# Nanobody design against a ketosteroid isomerase-like protein

The target was a ketosteroid isomerase-like protein from Microbacterium, possibly one domain of it. Its site combined aromatic residues from helices and strands with charged and polar loops.

Target sequence: MDDREKTDAAARAWVEKYVTAWRTNDPADIGALFTPDVEYRFEPWEEPIRGSEAITAEWIKRADDPGTYEFTWDVAGVDGSRAFIEAETRYDDGNHYRNMWVVDLADDGRARRFTEWWMKQRE

Starting nanobody (VHH): EVQLVESGGGLVQAGGSLRLFCAASGFAVSRASMAWLRQAPGKRREWVALILYTGDTDYADSVKDRFTISRDNAKNTVSLQMNSLKPEDTAIYFCAREGRNGPPLWGQGTQVTVSS

Structure prediction before any mutation:
């Protein structure tokens, strides 16, 4: 099995865990996604939030109620330990986002770097 | 259309109290995580209080024990009770709907001025 197939599978497993954490908003589920020294950017131009504890605190502040959104995604590509995820997020209030996620995975499947590009879809 | 409208600001003497209100339309406050933030002149906007969709609350250290965030699902409003006000609480206060995607939705803000 080549390294691209391994990264693709790891990314899919990671996104599934992310979706679980998004639904639960449980600090244990959130923390399990990330290495202790992770860098997380909610927007690509922002300074990263560093460390899984800080990310958990920020995630909680932004928690979505489960069932108010639908999320569809697929792995668009991989390079080394990096995966590119194309996605859509549709909220019950009519907001619709297109998402590009870039995640760098550690050997244990946790993210050591994660950056979100979201774009609010126009009417 | 999703909108947030803040009200209840004004001038109050130090040590006094004030209650802010945030009226939401286009979504249910019971299904959202809602926050109050504030911006003093020449300062960047800072987080003040949070009520999660679960009802759990959290506060910035600077306002803890003095401010209380709450919501009224029937009126679709969020409020901020501010007690023991200090001149450093002077700011424009904004209601926000938080979420995992994009910047929060913001209201236009309401001015709170605390005189010594």
């Amino acid at each position: 099995m080549d390294d691209r197939e391994k990264t693709d599978a790891a990314a899919r497993a990671w996104v599934e865990k992310y979706v679980t954490a998004w639904r639960t908003n449980d600090p244990a589920d959130i923390g399990a996604l990330f290495t202790p020294d992770v860098e997380y950017r909610f927007e690509p131009w922002e300074e990263p939030i560093r460390g899984s504890e800080a990310i958990t605190a920020e995630w909680i502040k932004r928690a979505d109620d489960p069932g108010t959104y639908e999320f569809t995604w697929d792995v668009a590509g991989v390079d080394g330990s990096r995966a590119f995820i194309e996605a859509e997020t549709r909220y019950d209030d009519g907001n619709h986002y297109r998402n590009m996620w870039v995640v760098d995975l550690a050997d244990d499947g946790r993210a050591r770097r994660f950056t979100e590009w979201w774009m609010k879809q126009r009417e | 259309e999703v909108q947030l409208v803040e009200s209840g600001g004004g001038l109050v003497q130090a040590g006094g109290s004030l209650r802010l209100f945030c009226a939401a339309s286009g979504f249910a406050v019971s299904r959202a995580s809602m926050a109050w933030l504030r911006q003093a002149p020449g300062k960047r906007r800072e987080w003040v209080a949070l009520i999660l969709y679960t009802g759990d609350t959290d506060y910035a250290d600077s306002v803890k024990d003095r401010f209380t965030i709450s919501r009224d699902n029937a009126k679709n409003t969020v409020s901020l009770q501010m007690n023991s006000l200090k001149p450093e609480d002077t700011a424009i206060y904004f209601c926000a709907r938080e979420g995992r995607n994009g910047p929060p939705l913001w209201g236009q803000g309401t001015q709170v001025t605390v005189s010594s």

Numbering runs sequentially along each chain, without an antibody scheme. All structures and binding changes here were computed, and none was confirmed by measurement. Each trial mutated the incumbent, the best binder so far, and was compared with it.

## Trial 1: G26Y and R31Y

In CDR1, Gly26 grazed the target's Asp93. Arg31 formed a salt bridge with target Asp65, packed against it and Thr68, and hydrogen-bonded to the Pro66 backbone. With both changed to tyrosine, predicted affinity was far lower, and no reliable pose emerged. Losing the charge pair may have contributed, as may the added bulk at 26.

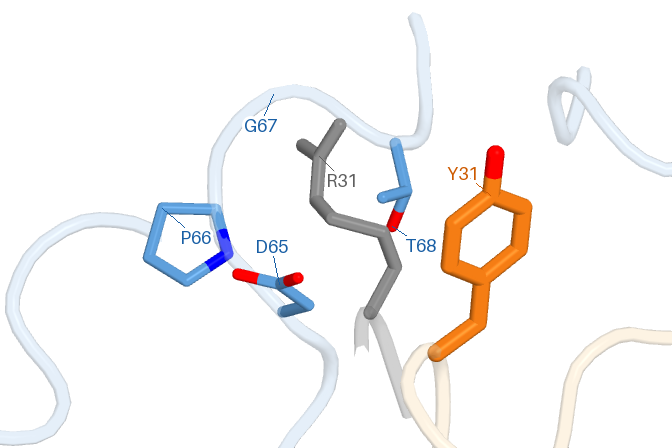
R31Y beside target Asp65, Pro66 and Thr68, with the old side chain gray, the new one orange and target residues blue. In every panel, a dashed line is a polar contact in that particular model; a bond that most other predictions lack is treated as absent in the text.

## Trial 2: L52V and Y53A

Both mutations shortened CDR2 side chains. Leu52 had rested on target Ile60, while Tyr53 hydrogen-bonded to Asn25 and lay along the loop from Ala63 to Pro66. The variant came out far behind in the prediction and could not be placed confidently. Alanine cannot cover a loop as a ring does, a plausible cause, though the valine's share was unknown.

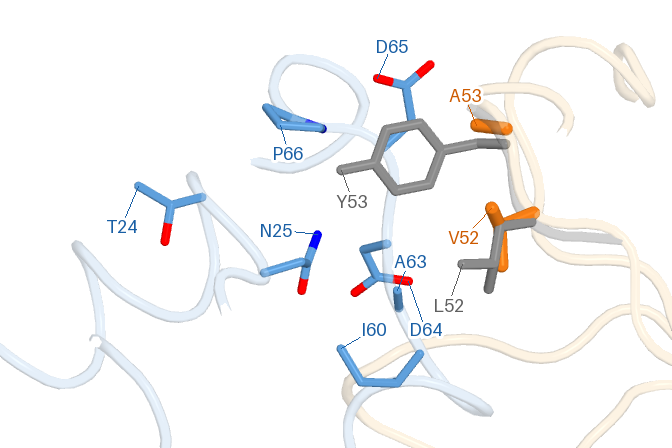
Y53A and L52V, laid onto the earlier design's pose, near target Asn25, Ile60 and Pro66.

## Trial 3: N101R

Asn101 in CDR3 packed against the target's Thr89, Tyr91 and Tyr97 and hydrogen-bonded to its Tyr91 and Asn99. Arginine here gave lower predicted affinity. It made a salt bridge to target Glu116, lay against Tyr91, Tyr97 and Trp118, and bonded to Tyr97 through its backbone. However, binder Arg100 lost its backbone hydrogen bonds to Arg62 and Asp64, suggesting that the longer side chain displaced its neighbor.

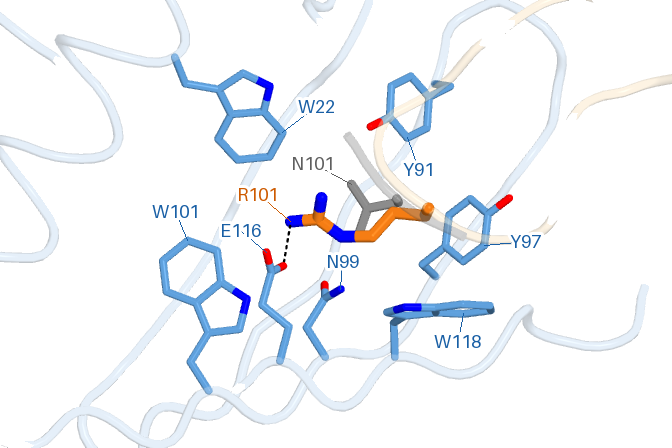
N101R among target Tyr91, Tyr97, Glu116 and Trp118.

## Trial 4: F27Y and Y53H

Phe27 in CDR1, which only brushed target Asp93, gained a hydroxyl, and histidine replaced Tyr53 against Asn25 and the Ala63 to Pro66 loop. The prediction put this pair well behind the incumbent, with no dependable pose. Histidine's smaller ring may not have spanned both contacts, but neither mutation was tested alone.

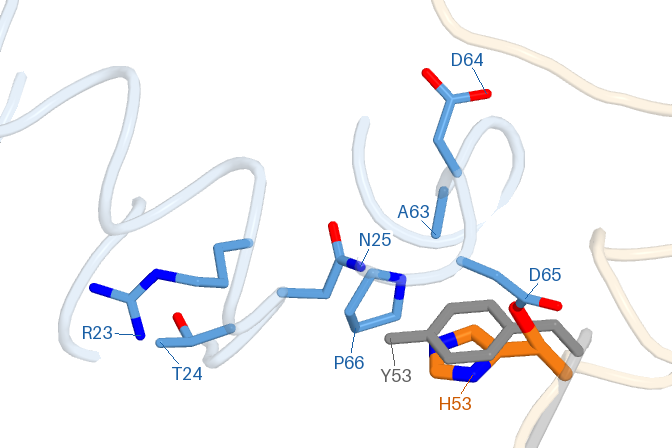
Y53H near target Asn25 and Ala63 to Pro66.

## Trial 5: R100G

Arg100 in CDR3 reached into a pocket of target Tyr18, Trp22 and Trp59, hydrogen-bonding to Tyr18 and Tyr40 and pairing with Glu116. It also packed against Arg62 and Asp64 and bonded to both through its backbone. Predicted affinity fell sharply with glycine, and the binding mode became uncertain. Removing the side chain probably emptied the pocket and loosened the loop.

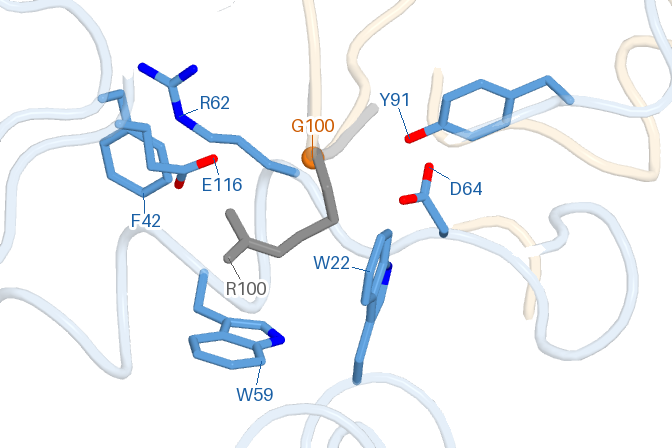
R100G with target Trp22, Trp59, Arg62 and Glu116.

## Trial 6: E98R and R100N

Glu98 in CDR3, at the fringe of target Lys61, Arg62 and Asp64, became arginine, and the pocket residue Arg100 became asparagine. This variant came out behind in the prediction. Its pose was unresolved, leaving possible reasons only: asparagine is short and polar for an aromatic pocket, and Arg98 would have brought positive charge near Lys61 and Arg62.

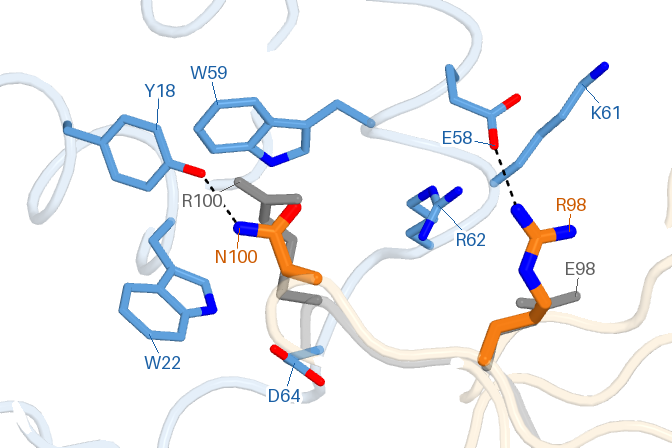
R100N and E98R near target Trp22, Trp59, Lys61 and Arg62.

## Trial 7: Y53E

Glutamate alone replaced Tyr53, the ring lying between target Asn25 and Pro66. Predicted affinity was much lower, and no convincing complex formed. The mutation likely gave up ring packing while placing an acid beside the target's Asp64 and Asp65.

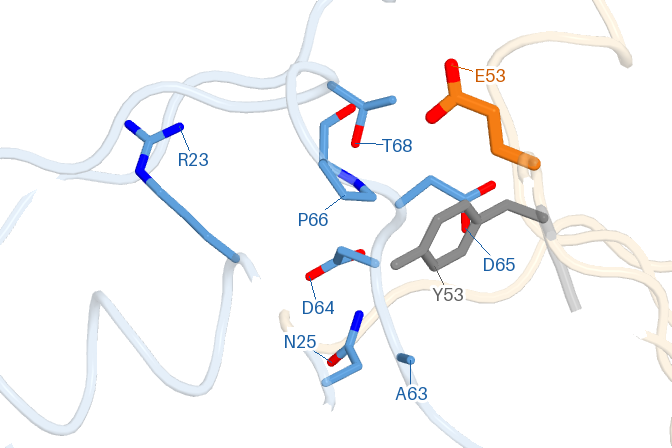
Y53E beside target Asn25, Asp64, Asp65 and Pro66.

## Trial 8: L52F

Leu52, which leaned on target Ile60, was enlarged to phenylalanine. The incumbent stayed ahead in the prediction, and the variant had no trustworthy pose. The rigid ring may have been too bulky beside this helix.

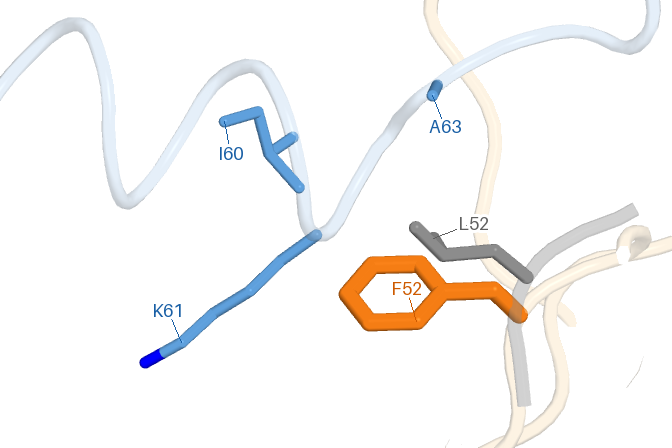
L52F next to target Ile60, Lys61 and Ala63.

## Trial 9: S30K and Y53K

Lysines replaced Ser30 in CDR1, which skimmed target Asp65, and Tyr53, which covered the same loop. Predicted affinity dropped steeply, and placement was unreliable. Positive charge near the acidic loop apparently could not stand in for tyrosine's flat surface, although Lys30 may also have cost something.

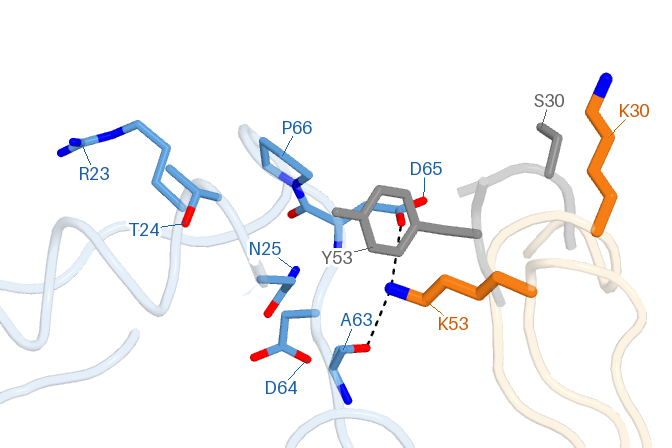
Y53K and S30K near target Asn25, Asp64 and Asp65.

## Trial 10: L52G and R100K

Leu52 gave up the side chain that touched target Ile60, and lysine replaced Arg100 in the aromatic pocket. Predicted affinity was essentially unchanged, and the incumbent was retained.

Gly52 made no lasting contact. Lys100 kept the packing on target Tyr18, Trp22 and Trp59, the Tyr18 hydrogen bond and both backbone bonds, but lost Tyr40 and Glu116. Binder Arg97 gained a salt bridge to Asp92. Neither the Ile60 contact nor the Glu116 charge pair therefore appeared essential.

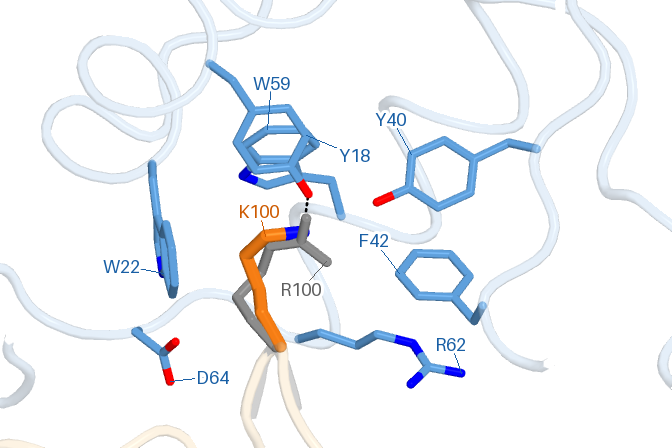
R100K among target Tyr18, Trp22, Tyr40 and Trp59.

## Trial 11: E98M and R100E

Methionine replaced Glu98, on the margin of target Arg62, and glutamate reversed the charge of Arg100 in the pocket. The pair landed far behind in the prediction, without a credible pose. A carboxylate among aromatic rings and near target Glu116 was the likelier problem, though the mutations were not separated.

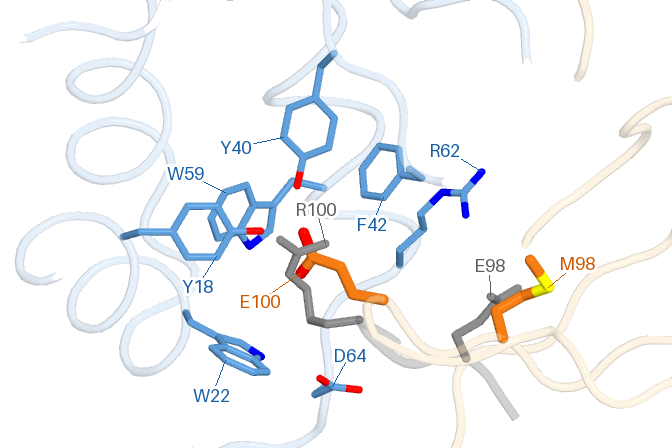
R100E and E98M near target Tyr18, Trp22, Trp59 and Arg62.

## Trial 12: G99R

Gly99 in CDR3 made only glancing contact with target Arg62 and Asp64. With arginine there, predicted affinity was far higher, and this variant became the incumbent.

Arg99 packed against the target's Tyr91 and Asn95, formed a salt bridge with Asp93 and hydrogen-bonded to Tyr97. On the binder, Phe27 settled against Asp93, Arg97 reached Asp92, and Arg100 traded packing on Arg62 for Phe42, while Asn101 lost its side-chain contacts with Tyr91. The gain probably came from engaging a surface that glycine could not reach.

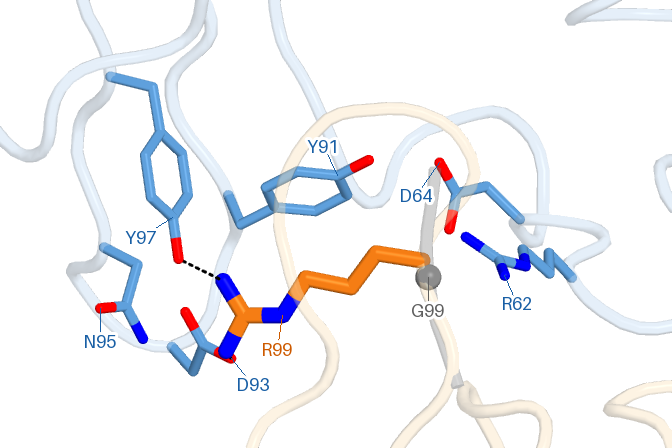
G99R with target Tyr91, Asp93, Asn95 and Tyr97.

## Trial 13: E98M and R99Y

Glu98, by then resting on target Arg62, became methionine. Tyrosine replaced Arg99, which had spanned target Tyr91, Asp93, Asn95 and Tyr97. This variant came out ahead in the prediction, and both mutations were carried forward.

Met98 still packed on Arg62, while Tyr99 lay against Tyr91 and Asp93 and hydrogen-bonded to the latter. A salt bridge at 99 thus seemed unnecessary, but the contacts did not show which mutation helped.

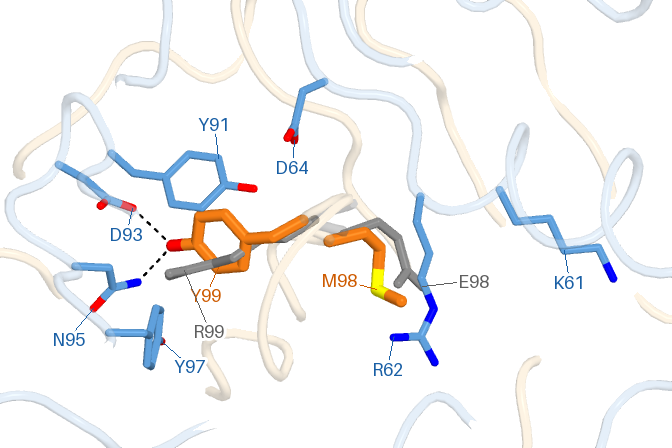
R99Y and E98M beside target Arg62, Tyr91 and Asp93.

## Trial 14: R100D

Aspartate replaced Arg100, which in this incumbent packed on target Trp22, Trp59 and Asp64 and hydrogen-bonded to Tyr18 and Tyr40. The result was much lower predicted affinity and no well-defined pose. A short, charged side chain would presumably fill the pocket poorly and be costly to bury.

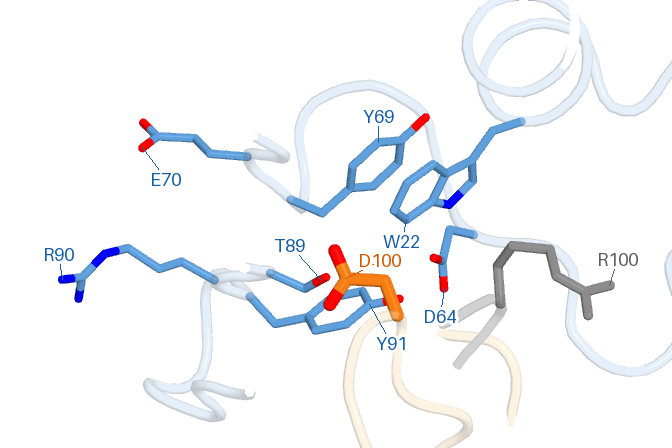
R100D, laid onto the earlier design's pose, with target Trp22, Asp64 and Tyr91.

## Trial 15: Y99R and P103G

Tyr99, against target Tyr91 and Asp93, returned to arginine. Glycine replaced Pro103 in CDR3, which packed on the target's Tyr97 and Trp118. The prediction came out about level, so the incumbent stayed.

Arg99 restored the Asp93 salt bridge and Tyr97 hydrogen bond, while Gly103 scarcely reached Trp118 and binder Arg100 stopped packing on Asp64. The mutations may have offset each other, or each may have mattered little.

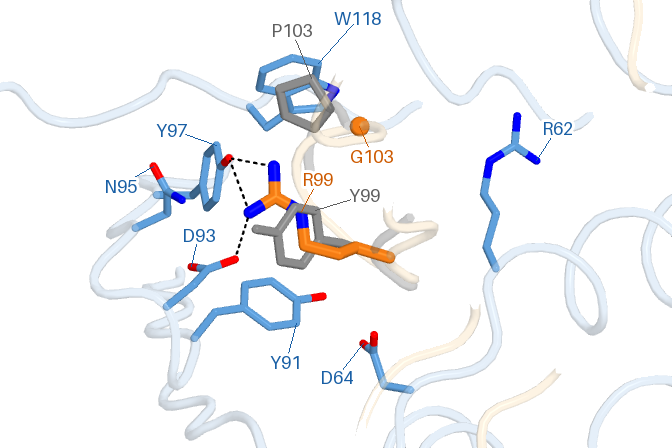
Y99R and P103G near target Tyr91, Asp93, Tyr97 and Trp118.

## Trial 16: R97K and R100L

Arg97 in CDR3, paired with target Asp92 and Asp93, became lysine. Leucine replaced Arg100, which packed on Trp22 and Trp59 and bonded to Tyr18 and Tyr40. Predicted affinity was higher, making this the new incumbent.

Lys97 kept only the Asp93 salt bridge. Leu100 packed against target Tyr18, Trp22, Phe42, Trp59 and Arg62 and preserved the backbone bonds to Arg62 and Asp64. Binder Asn101 gained a hydrogen bond to Tyr18 while losing the target's Thr89 and Asn99. Leucine may have filled the pocket without the cost of burying a charge, though its effect was not isolated.

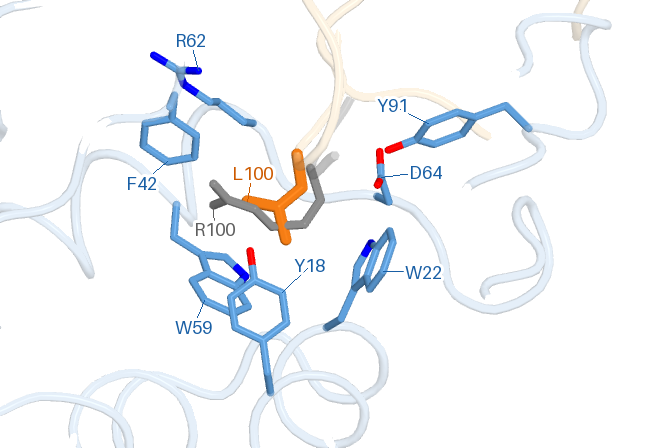
R100L among target Tyr18, Trp22, Phe42 and Trp59.

## The final design and what the target wants

The best design came from trial 16 and differed from the start by R97K, E98M, G99Y and R100L. It came out far ahead of the start in the prediction, with a confidently modelled interface.

Final sequence: EVQLVESGGGLVQAGGSLRLFCAASGFAVSRASMAWLRQAPGKRREWVALILYTGDTDYADSVKDRFTISRDNAKNTVSLQMNSLKPEDTAIYFCAKMYLNGPPLWGQGTQVTVSS

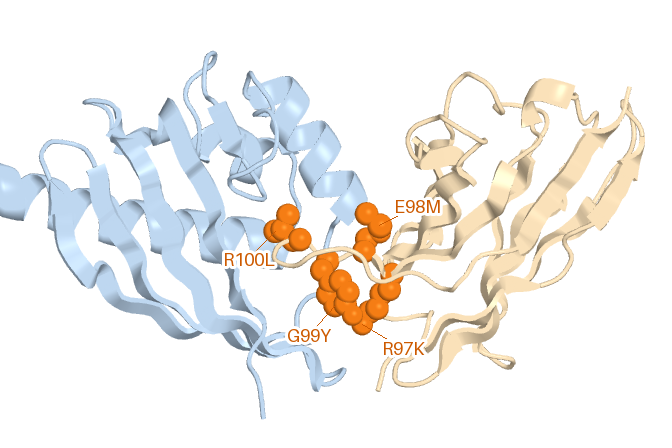
The final complex, with the target pale blue, the binder pale orange and side chains that differ from the start as orange spheres.

The predictions favored a binder whose position 100 filled the target's aromatic pocket with ample nonpolar surface, from leucine, arginine or lysine, while its backbone bonded to Arg62 and Asp64. Position 99 favored a large residue, arginine or tyrosine, reaching target Tyr91 and Asp93; G99R was the only gain from a single mutation. Around these, the best design held a basic residue at 97 facing Asp93, methionine at 98 on Arg62, and asparagine at 101.

Outside CDR3, the predictions favored keeping Tyr53 along the target's Ala63 to Pro66 loop and, less certainly, Arg31 opposite Asp65. They argued against glycine, acids and probably asparagine at 100, arginine at 101, phenylalanine at 52, and every variant tried that replaced Tyr53.